# Editing a nanobody against an unannotated Actinomycetota protein

The target is an unannotated protein from Actinomycetota: MNMFKLRRLEYEDVEWIFDACQDEAIQRWTMVPRPYSLEDAEWFVENEPEYVTMVIEDSESSMPFGLVSIHDIDEITREAPMGYWVAPWGRGMKAASAAVKLLIATITPDDNIQSVVAYIAEENTASRRTIERAGFVEVERGWGLAREFLTEVMSIKYRKTL

The starting nanobody, numbered sequentially rather than by an antibody scheme: EVQLVESGGGLVQAGGSLRLSCVASGIIVGKRIMAWYRQPPGNERDWVATIYGRHTAYADSVKGRFTVSRDNAKNTLYLQMNSLEPEDTATYYCWDLYRRIWGQGTLVTVSS

All structures and binding effects described here are predicted by computation, and none has been measured.

## Mutant 1: G53Y/R99K/R100N

In the nanobody's CDR2, G53 only grazes target W43. In CDR3, R99 forms a salt bridge with target D72 and contacts I73 and E75, while R100 reaches target Y119 and the L145 backbone.

The mutant ranks higher than the start and becomes the working design. In a shifted pose, Y53 lies against target P33 and W43 and hydrogen-bonds to D40. K99 pairs with target D72 and E75, and N100 hydrogen-bonds to target D74. The nanobody's N-terminus gives up its hydrogen bonds to target E75. Added aromatic surface and broader charge pairing may both help, but their contributions are not separated here.

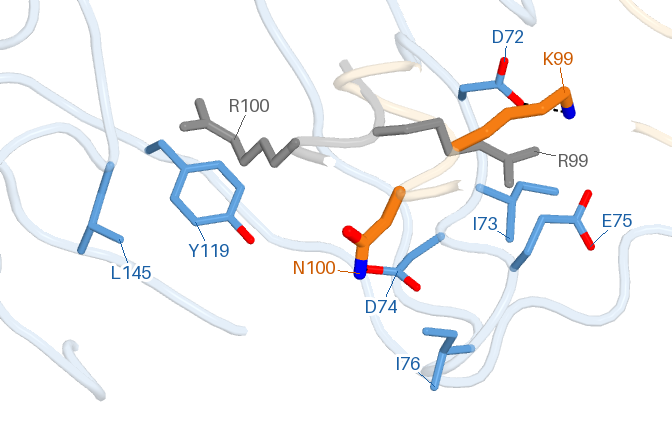
R99K and R100N near target D72, D74, E75 and Y119, with old side chains gray, new ones orange and target residues blue. Throughout, dashed lines are the polar contacts of just the one model drawn; a bond that most other predictions lack is treated as absent in the text.

## Mutant 2: Y52W

Y52 in CDR2 rests against target M31 and W43. Enlarging it to tryptophan is predicted to destabilize the complex, so tyrosine stays.

W52 still touches target M31 but loses W43. Its neighbors Y53 and R54 also lose their hydrogen bonds to target D40 and the P35 backbone, respectively. Although some contacts appear elsewhere, the larger ring probably disturbs how the loop sits.

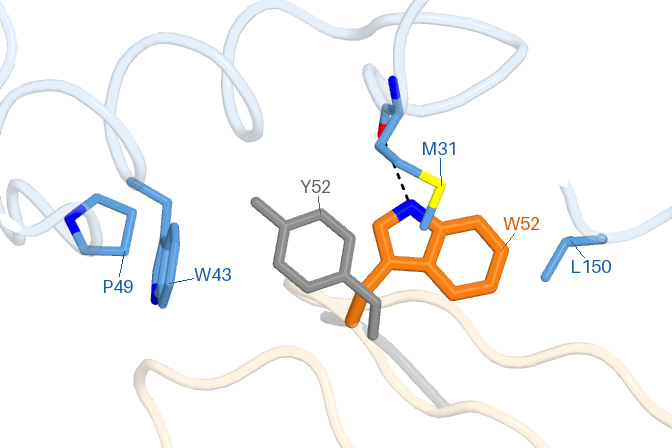
Y52W beside target M31, W43, P49 and L150.

## Mutant 3: G30R/Y53K/N100R

G30 in CDR1 makes only marginal contact with target W43. Y53 meets target P33, D40 and W43, and N100 hydrogen-bonds to target D74.

This mutant ranks far lower and is discarded. It cannot be placed reliably on the target, so its contacts are unknown. Every edit adds positive charge, which suggests that an acidic site does not reward basic residues regardless of where they sit.

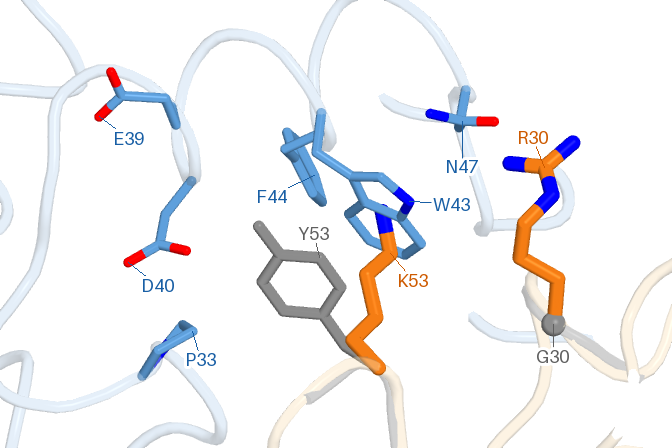
Y53K and G30R, laid onto the earlier pose, near target P33, D40, W43 and N47.

## Mutant 4: N100R

The CDR3 edit now appears alone, replacing the asparagine that hydrogen-bonds to target D74. The ranking is essentially unchanged, and the working design keeps N100.

R100 returns to target Y119 and the L145 backbone, while Y53 moves its hydrogen bond from target D40 to E39. One set of contacts appears to substitute for another. By inference, position 100 accounts for little of either the gain in mutant 1 or the loss in mutant 3.

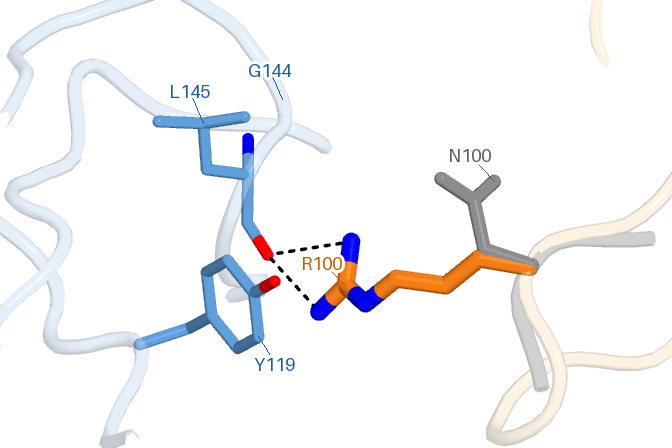
N100R near target Y119, G144 and L145, with the old binder laid onto the new pose.

## Mutant 5: Y98D

In the working design, the ring of CDR3 residue Y98 lies against target H71 and P81. Aspartate here is predicted to stabilize the complex, and the edit is carried forward.

D98 forms a salt bridge with target R147. Elsewhere, H55 gains a hydrogen bond to the backbone of target M31 but loses contact with F149. The new charge pair is the likely benefit: even on a largely acidic surface, a local arginine can make an acid the better partner.

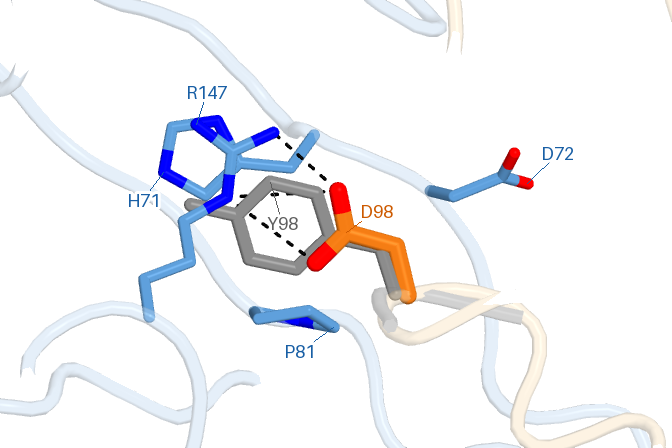
Y98D among target H71, D72, P81 and R147.

## Mutant 6: I33V/H55V

I33 in CDR1 touches target M31 and R147. H55 in CDR2 sits against target P33 and hydrogen-bonds to the M31 backbone.

With both valines the mutant ranks higher and becomes the working design. V33 retains the same partners, while V55 gives up the hydrogen bond and fits against target P33 and L150. D98 also settles against target H71 and P81, though near the like-charged E50. A better nonpolar fit at position 55 is plausible, but neither edit is tested alone.

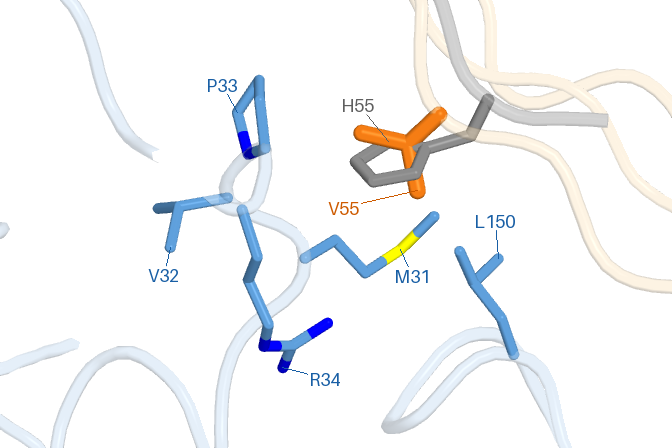
H55V beside target M31, P33 and L150.

## Mutant 7: R54T

R54 in CDR2 lies along target P33, hydrogen-bonds to the P35 backbone and forms a salt bridge with D40. Threonine is predicted to destabilize the complex greatly, so R54 is retained.

T54 makes no consistent contact with the target, and the pose shifts. A short, neutral side chain apparently cannot replace arginine's combination of reach, hydrogen-bond donors and positive charge.

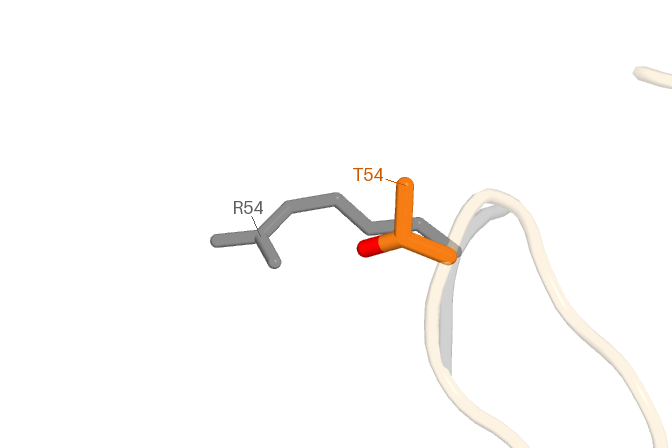
R54T, with the old binder laid onto the new pose and no target residue close enough to draw.

## Mutant 8: I101P

I101, at the end of CDR3, leans on target E75. The proline mutant ranks far lower and is set aside.

P101 merely brushes target I76. Nearby, K99 loses its salt bridge with target E75, and D98 loses contact with target H71. Proline restricts the backbone and has no amide hydrogen, so it may distort the loop that positions these residues.

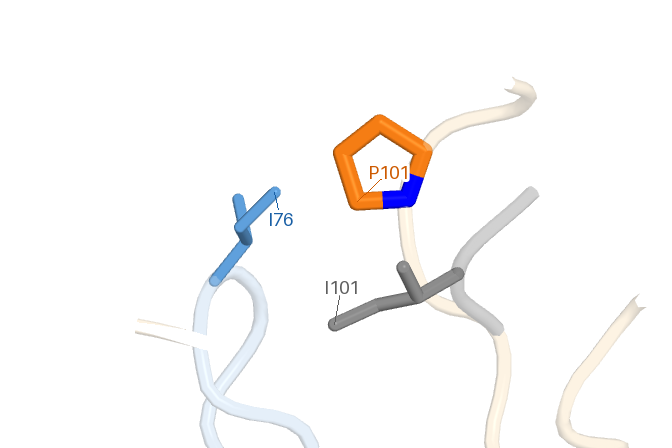
I101P near target I76, with the old binder laid onto the new pose.

## Mutant 9: Y53H/R54A

These adjacent CDR2 residues both engage target P33 and D40, and Y53 also touches target W43. Together the edits are predicted to destabilize the complex severely, and neither is kept.

No dependable pose emerges. Losing R54 could be explanation enough, given mutant 7, so the effect of histidine at position 53 remains unresolved.

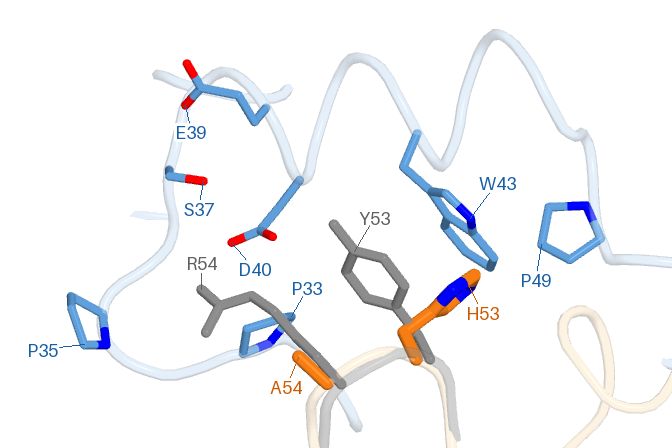
Y53H and R54A, laid onto the earlier pose, near target P33, P35, D40 and W43.

## Mutant 10: Y53M

Here only Y53 changes, giving up the ring that meets target P33 and W43 and the hydrogen bond to D40. The mutant ranks far below the working design, which keeps its tyrosine.

The modelled placement is too uncertain to reveal new contacts. Methionine is sizable and nonpolar but has neither a flat ring nor a hydroxyl, so hydrophobic bulk alone seems insufficient here.

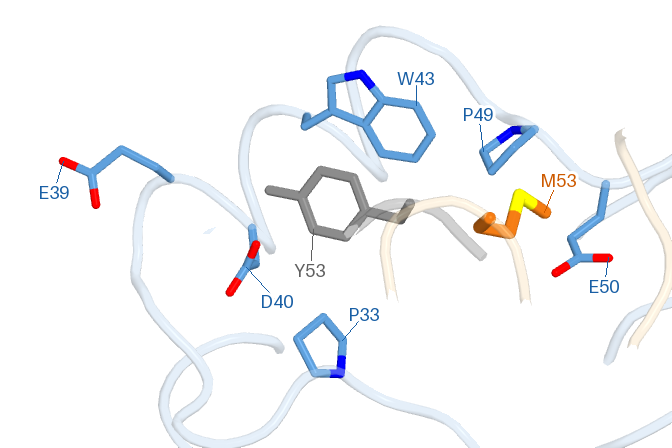
Y53M near target P33, E39, D40 and W43.

## Mutant 11: Y52L/Y53V/V55S

All these edits fall in CDR2. Y52 touches target M31 and W43, Y53 meets target P33, D40 and W43, and V55 contacts target P33 and L150.

The combination ranks far lower and is dropped, with no well-defined pose to inspect. Removing both rings and making position 55 polar probably strips away much of the loop's nonpolar contact surface, although the cost cannot be divided among the edits.

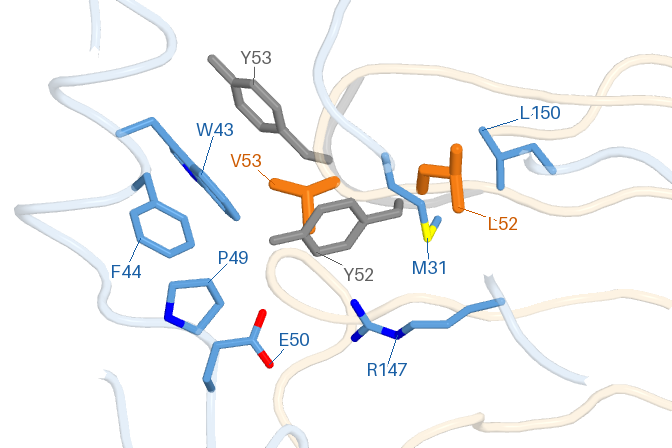
Y52L and Y53V, laid onto the earlier pose, near target M31, W43, F44 and P49.

## Mutant 12: K31Q/T56Y/D98K

K31 in CDR1 hydrogen-bonds to the backbone of target N47 and touches P49. T56 in CDR2 scarcely reaches target L150, and D98 pairs with target R147.

These edits are predicted to destabilize the complex strongly and are not adopted. The resulting geometry is unresolved. Charge reversal at position 98 is a reasonable suspect, since lysine would face the target's arginine, but the other edits may contribute.

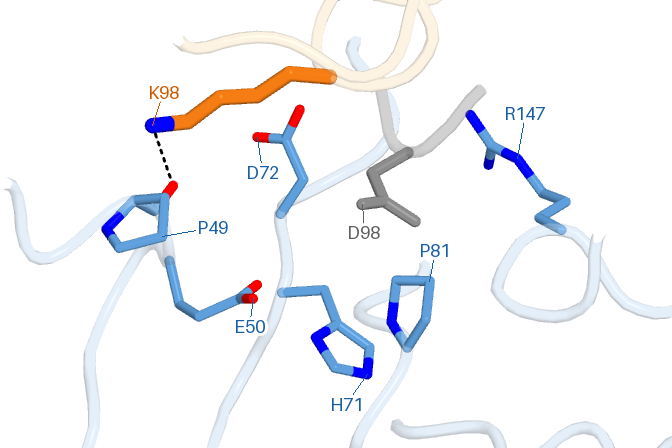
D98K among target E50, H71, D72 and R147.

## Mutant 13: Y53D/R54E

Y53 and R54 share target D40 as a partner, through a hydrogen bond and a salt bridge, respectively. With acids at both positions, the mutant ranks far lower, and the working design stands.

No trustworthy arrangement of the complex is found. In the earlier pose, the new carboxylates would approach target E39 and D40, so repulsion probably compounds the loss of the original contacts.

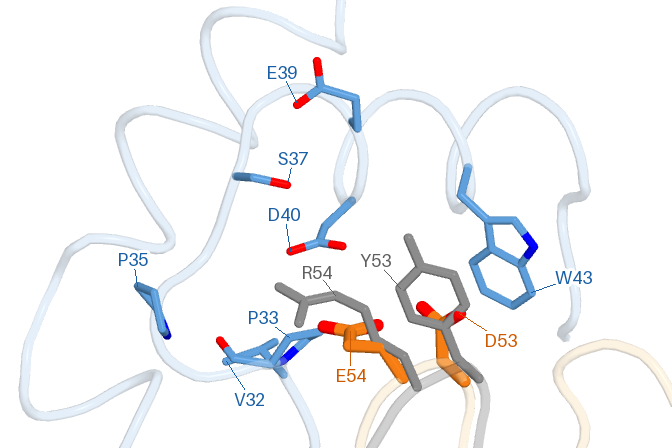
Y53D and R54E, laid onto the earlier pose, near target P33, E39, D40 and W43.

## Mutant 14: Y53V

This edit from mutant 11 now stands alone, replacing the tyrosine that spans target P33, D40 and W43. It is predicted to destabilize the complex greatly and is rejected.

Again the pose is uncertain. Valine is probably too short to cover this patch, and its side chain cannot hydrogen-bond. Together with Y53M, the result points to a specific need for tyrosine's shape and chemistry in the working design.

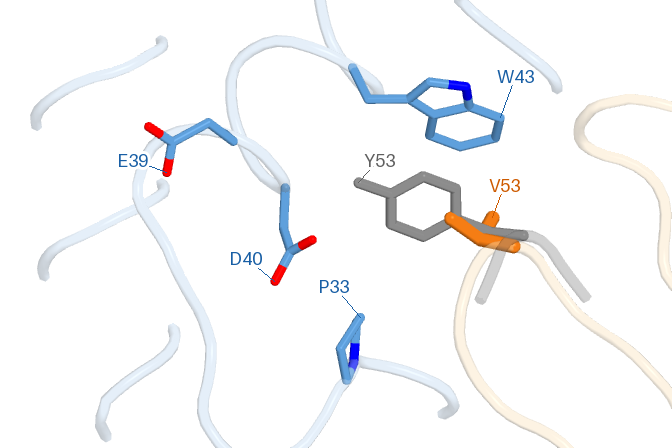
Y53V, laid onto the earlier pose, beside target P33, E39, D40 and W43.

## Mutant 15: Y52F/D98E

Y52 contacts target M31 and W43, while D98 sits against target H71 and P81 and pairs with R147. This conservative pair of edits ranks lower and is not carried forward.

F52 keeps its partners and adds target P49. E98 preserves the salt bridge but loses target P81 and lies near D72 as well as E50. The longer acid may meet more repulsion, though the missing hydroxyl at position 52 could also matter.

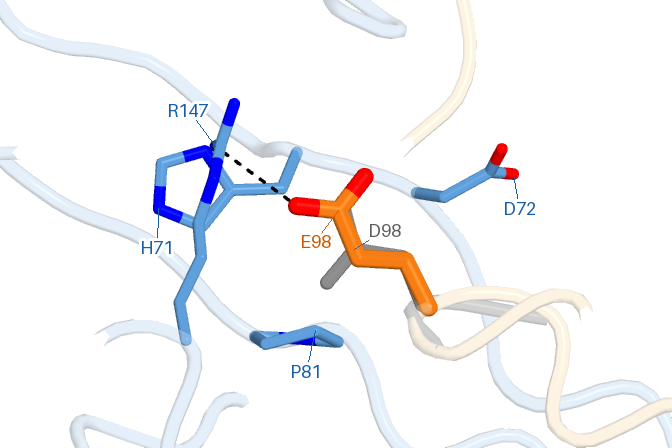
D98E among target H71, D72, P81 and R147.

## Mutant 16: K31Y/D98N

K31 lies against target N47 and P49, and D98 supplies the negative charge opposite target R147. Changing both is predicted to destabilize the complex, so the working design is unchanged.

Y31 keeps those neighbors, hydrogen-bonds to target N47 and adds W43. N98 still touches target H71 and P81 but has no salt bridge. That loss fits the lesson of mutant 5, although a cost from replacing K31 cannot be excluded.

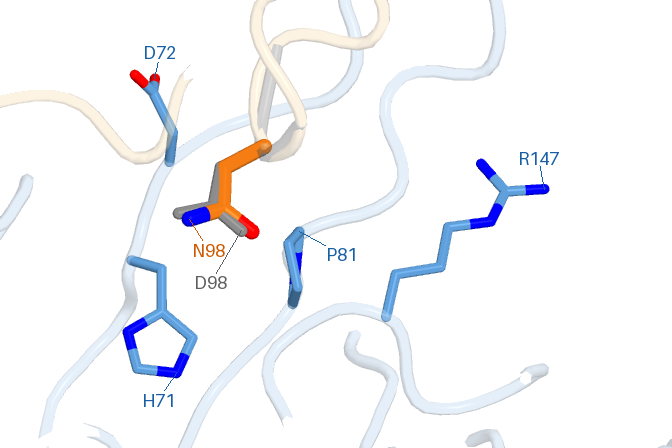
D98N beside target H71, D72, P81 and R147.

## Mutant 17: I101V

This edit trims a carbon from I101, which rests against target E75. The mutant ranks about the same, and isoleucine remains.

V101 maintains that contact, and the nanobody's framework residue V2 now touches target E75 too. The tolerance suggests that proline's penalty in mutant 8 comes from its backbone constraints more than its smaller size.

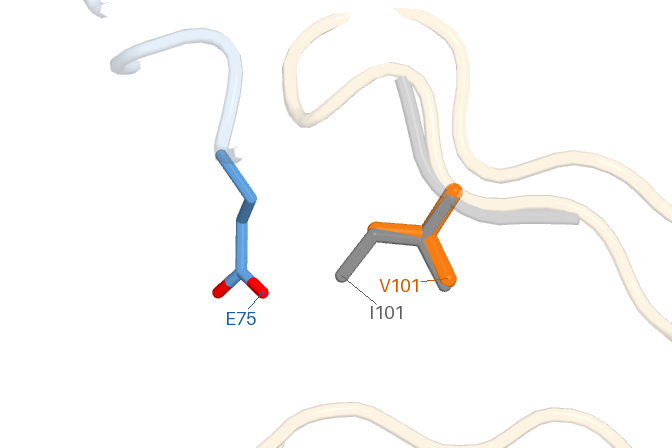
I101V next to target E75.

## Mutant 18: R32Y/K99N

R32 in CDR1 forms a salt bridge with target D72. K99 in CDR3 pairs with target D72 and E75 and also makes a main-chain hydrogen bond to the latter.

The mutant ranks far lower, and both basic residues are retained. Its contacts cannot be assigned with confidence. Removing the positive charges facing this acidic loop is the likely cause, but their separate importance is unknown.

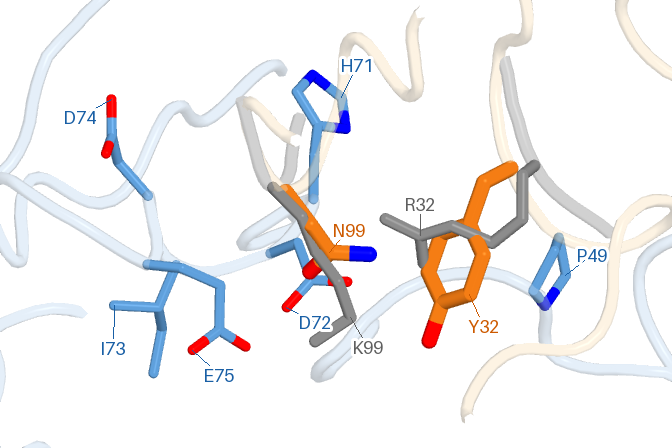
K99N and R32Y, laid onto the earlier pose, near target H71, D72, D74 and E75.

## What this target wants from a binder

The best design overall is mutant 6, which carries I33V/G53Y/H55V/Y98D/R99K/R100N. It ranks far higher than the start, and its interface is predicted with confidence.

Its sequence is: EVQLVESGGGLVQAGGSLRLSCVASGIIVGKRVMAWYRQPPGNERDWVATIYYRVTAYADSVKGRFTVSRDNAKNTLYLQMNSLEPEDTATYYCWDLDKNIWGQGTLVTVSS

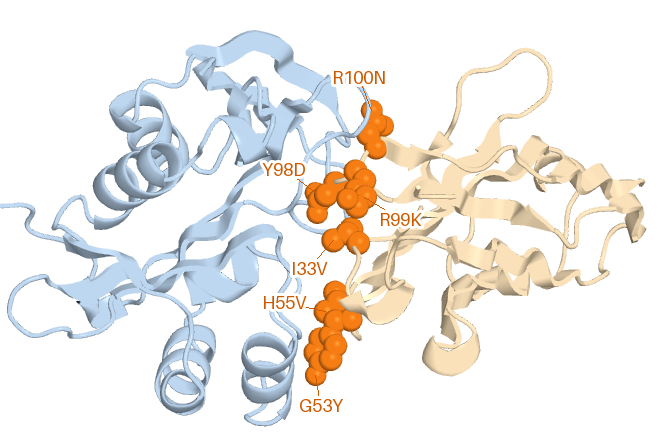
The whole final complex, with the target pale blue, the binder pale orange and side chains that differ from the start as orange spheres.

In CDR2, the predictions favor tyrosine at position 53 and arginine at 54, which together engage target P33, P35, D40 and W43. Replacing either alone is very costly in every case tried. Beside them, tyrosine suits position 52 against target M31 and W43. A small nonpolar residue at 55 fits target P33 and L150, although its benefit is seen only alongside I33V.

In CDR3, the predictions favor charges matched to their immediate partners: a short acid at 98 for target R147, and a basic residue at 99 for target D72 and E75, supported by the nanobody's R32. There is more freedom at position 100, which accepts asparagine or arginine, and at 101, which accepts isoleucine or valine.

The predictions argue against tryptophan at 52, methionine or valine at 53, a short side chain at 54 and proline at 101. Combined edits also caution against placing acids opposite target D40, lengthening, neutralizing or reversing the acid at 98, and removing the positive charges that face target D72.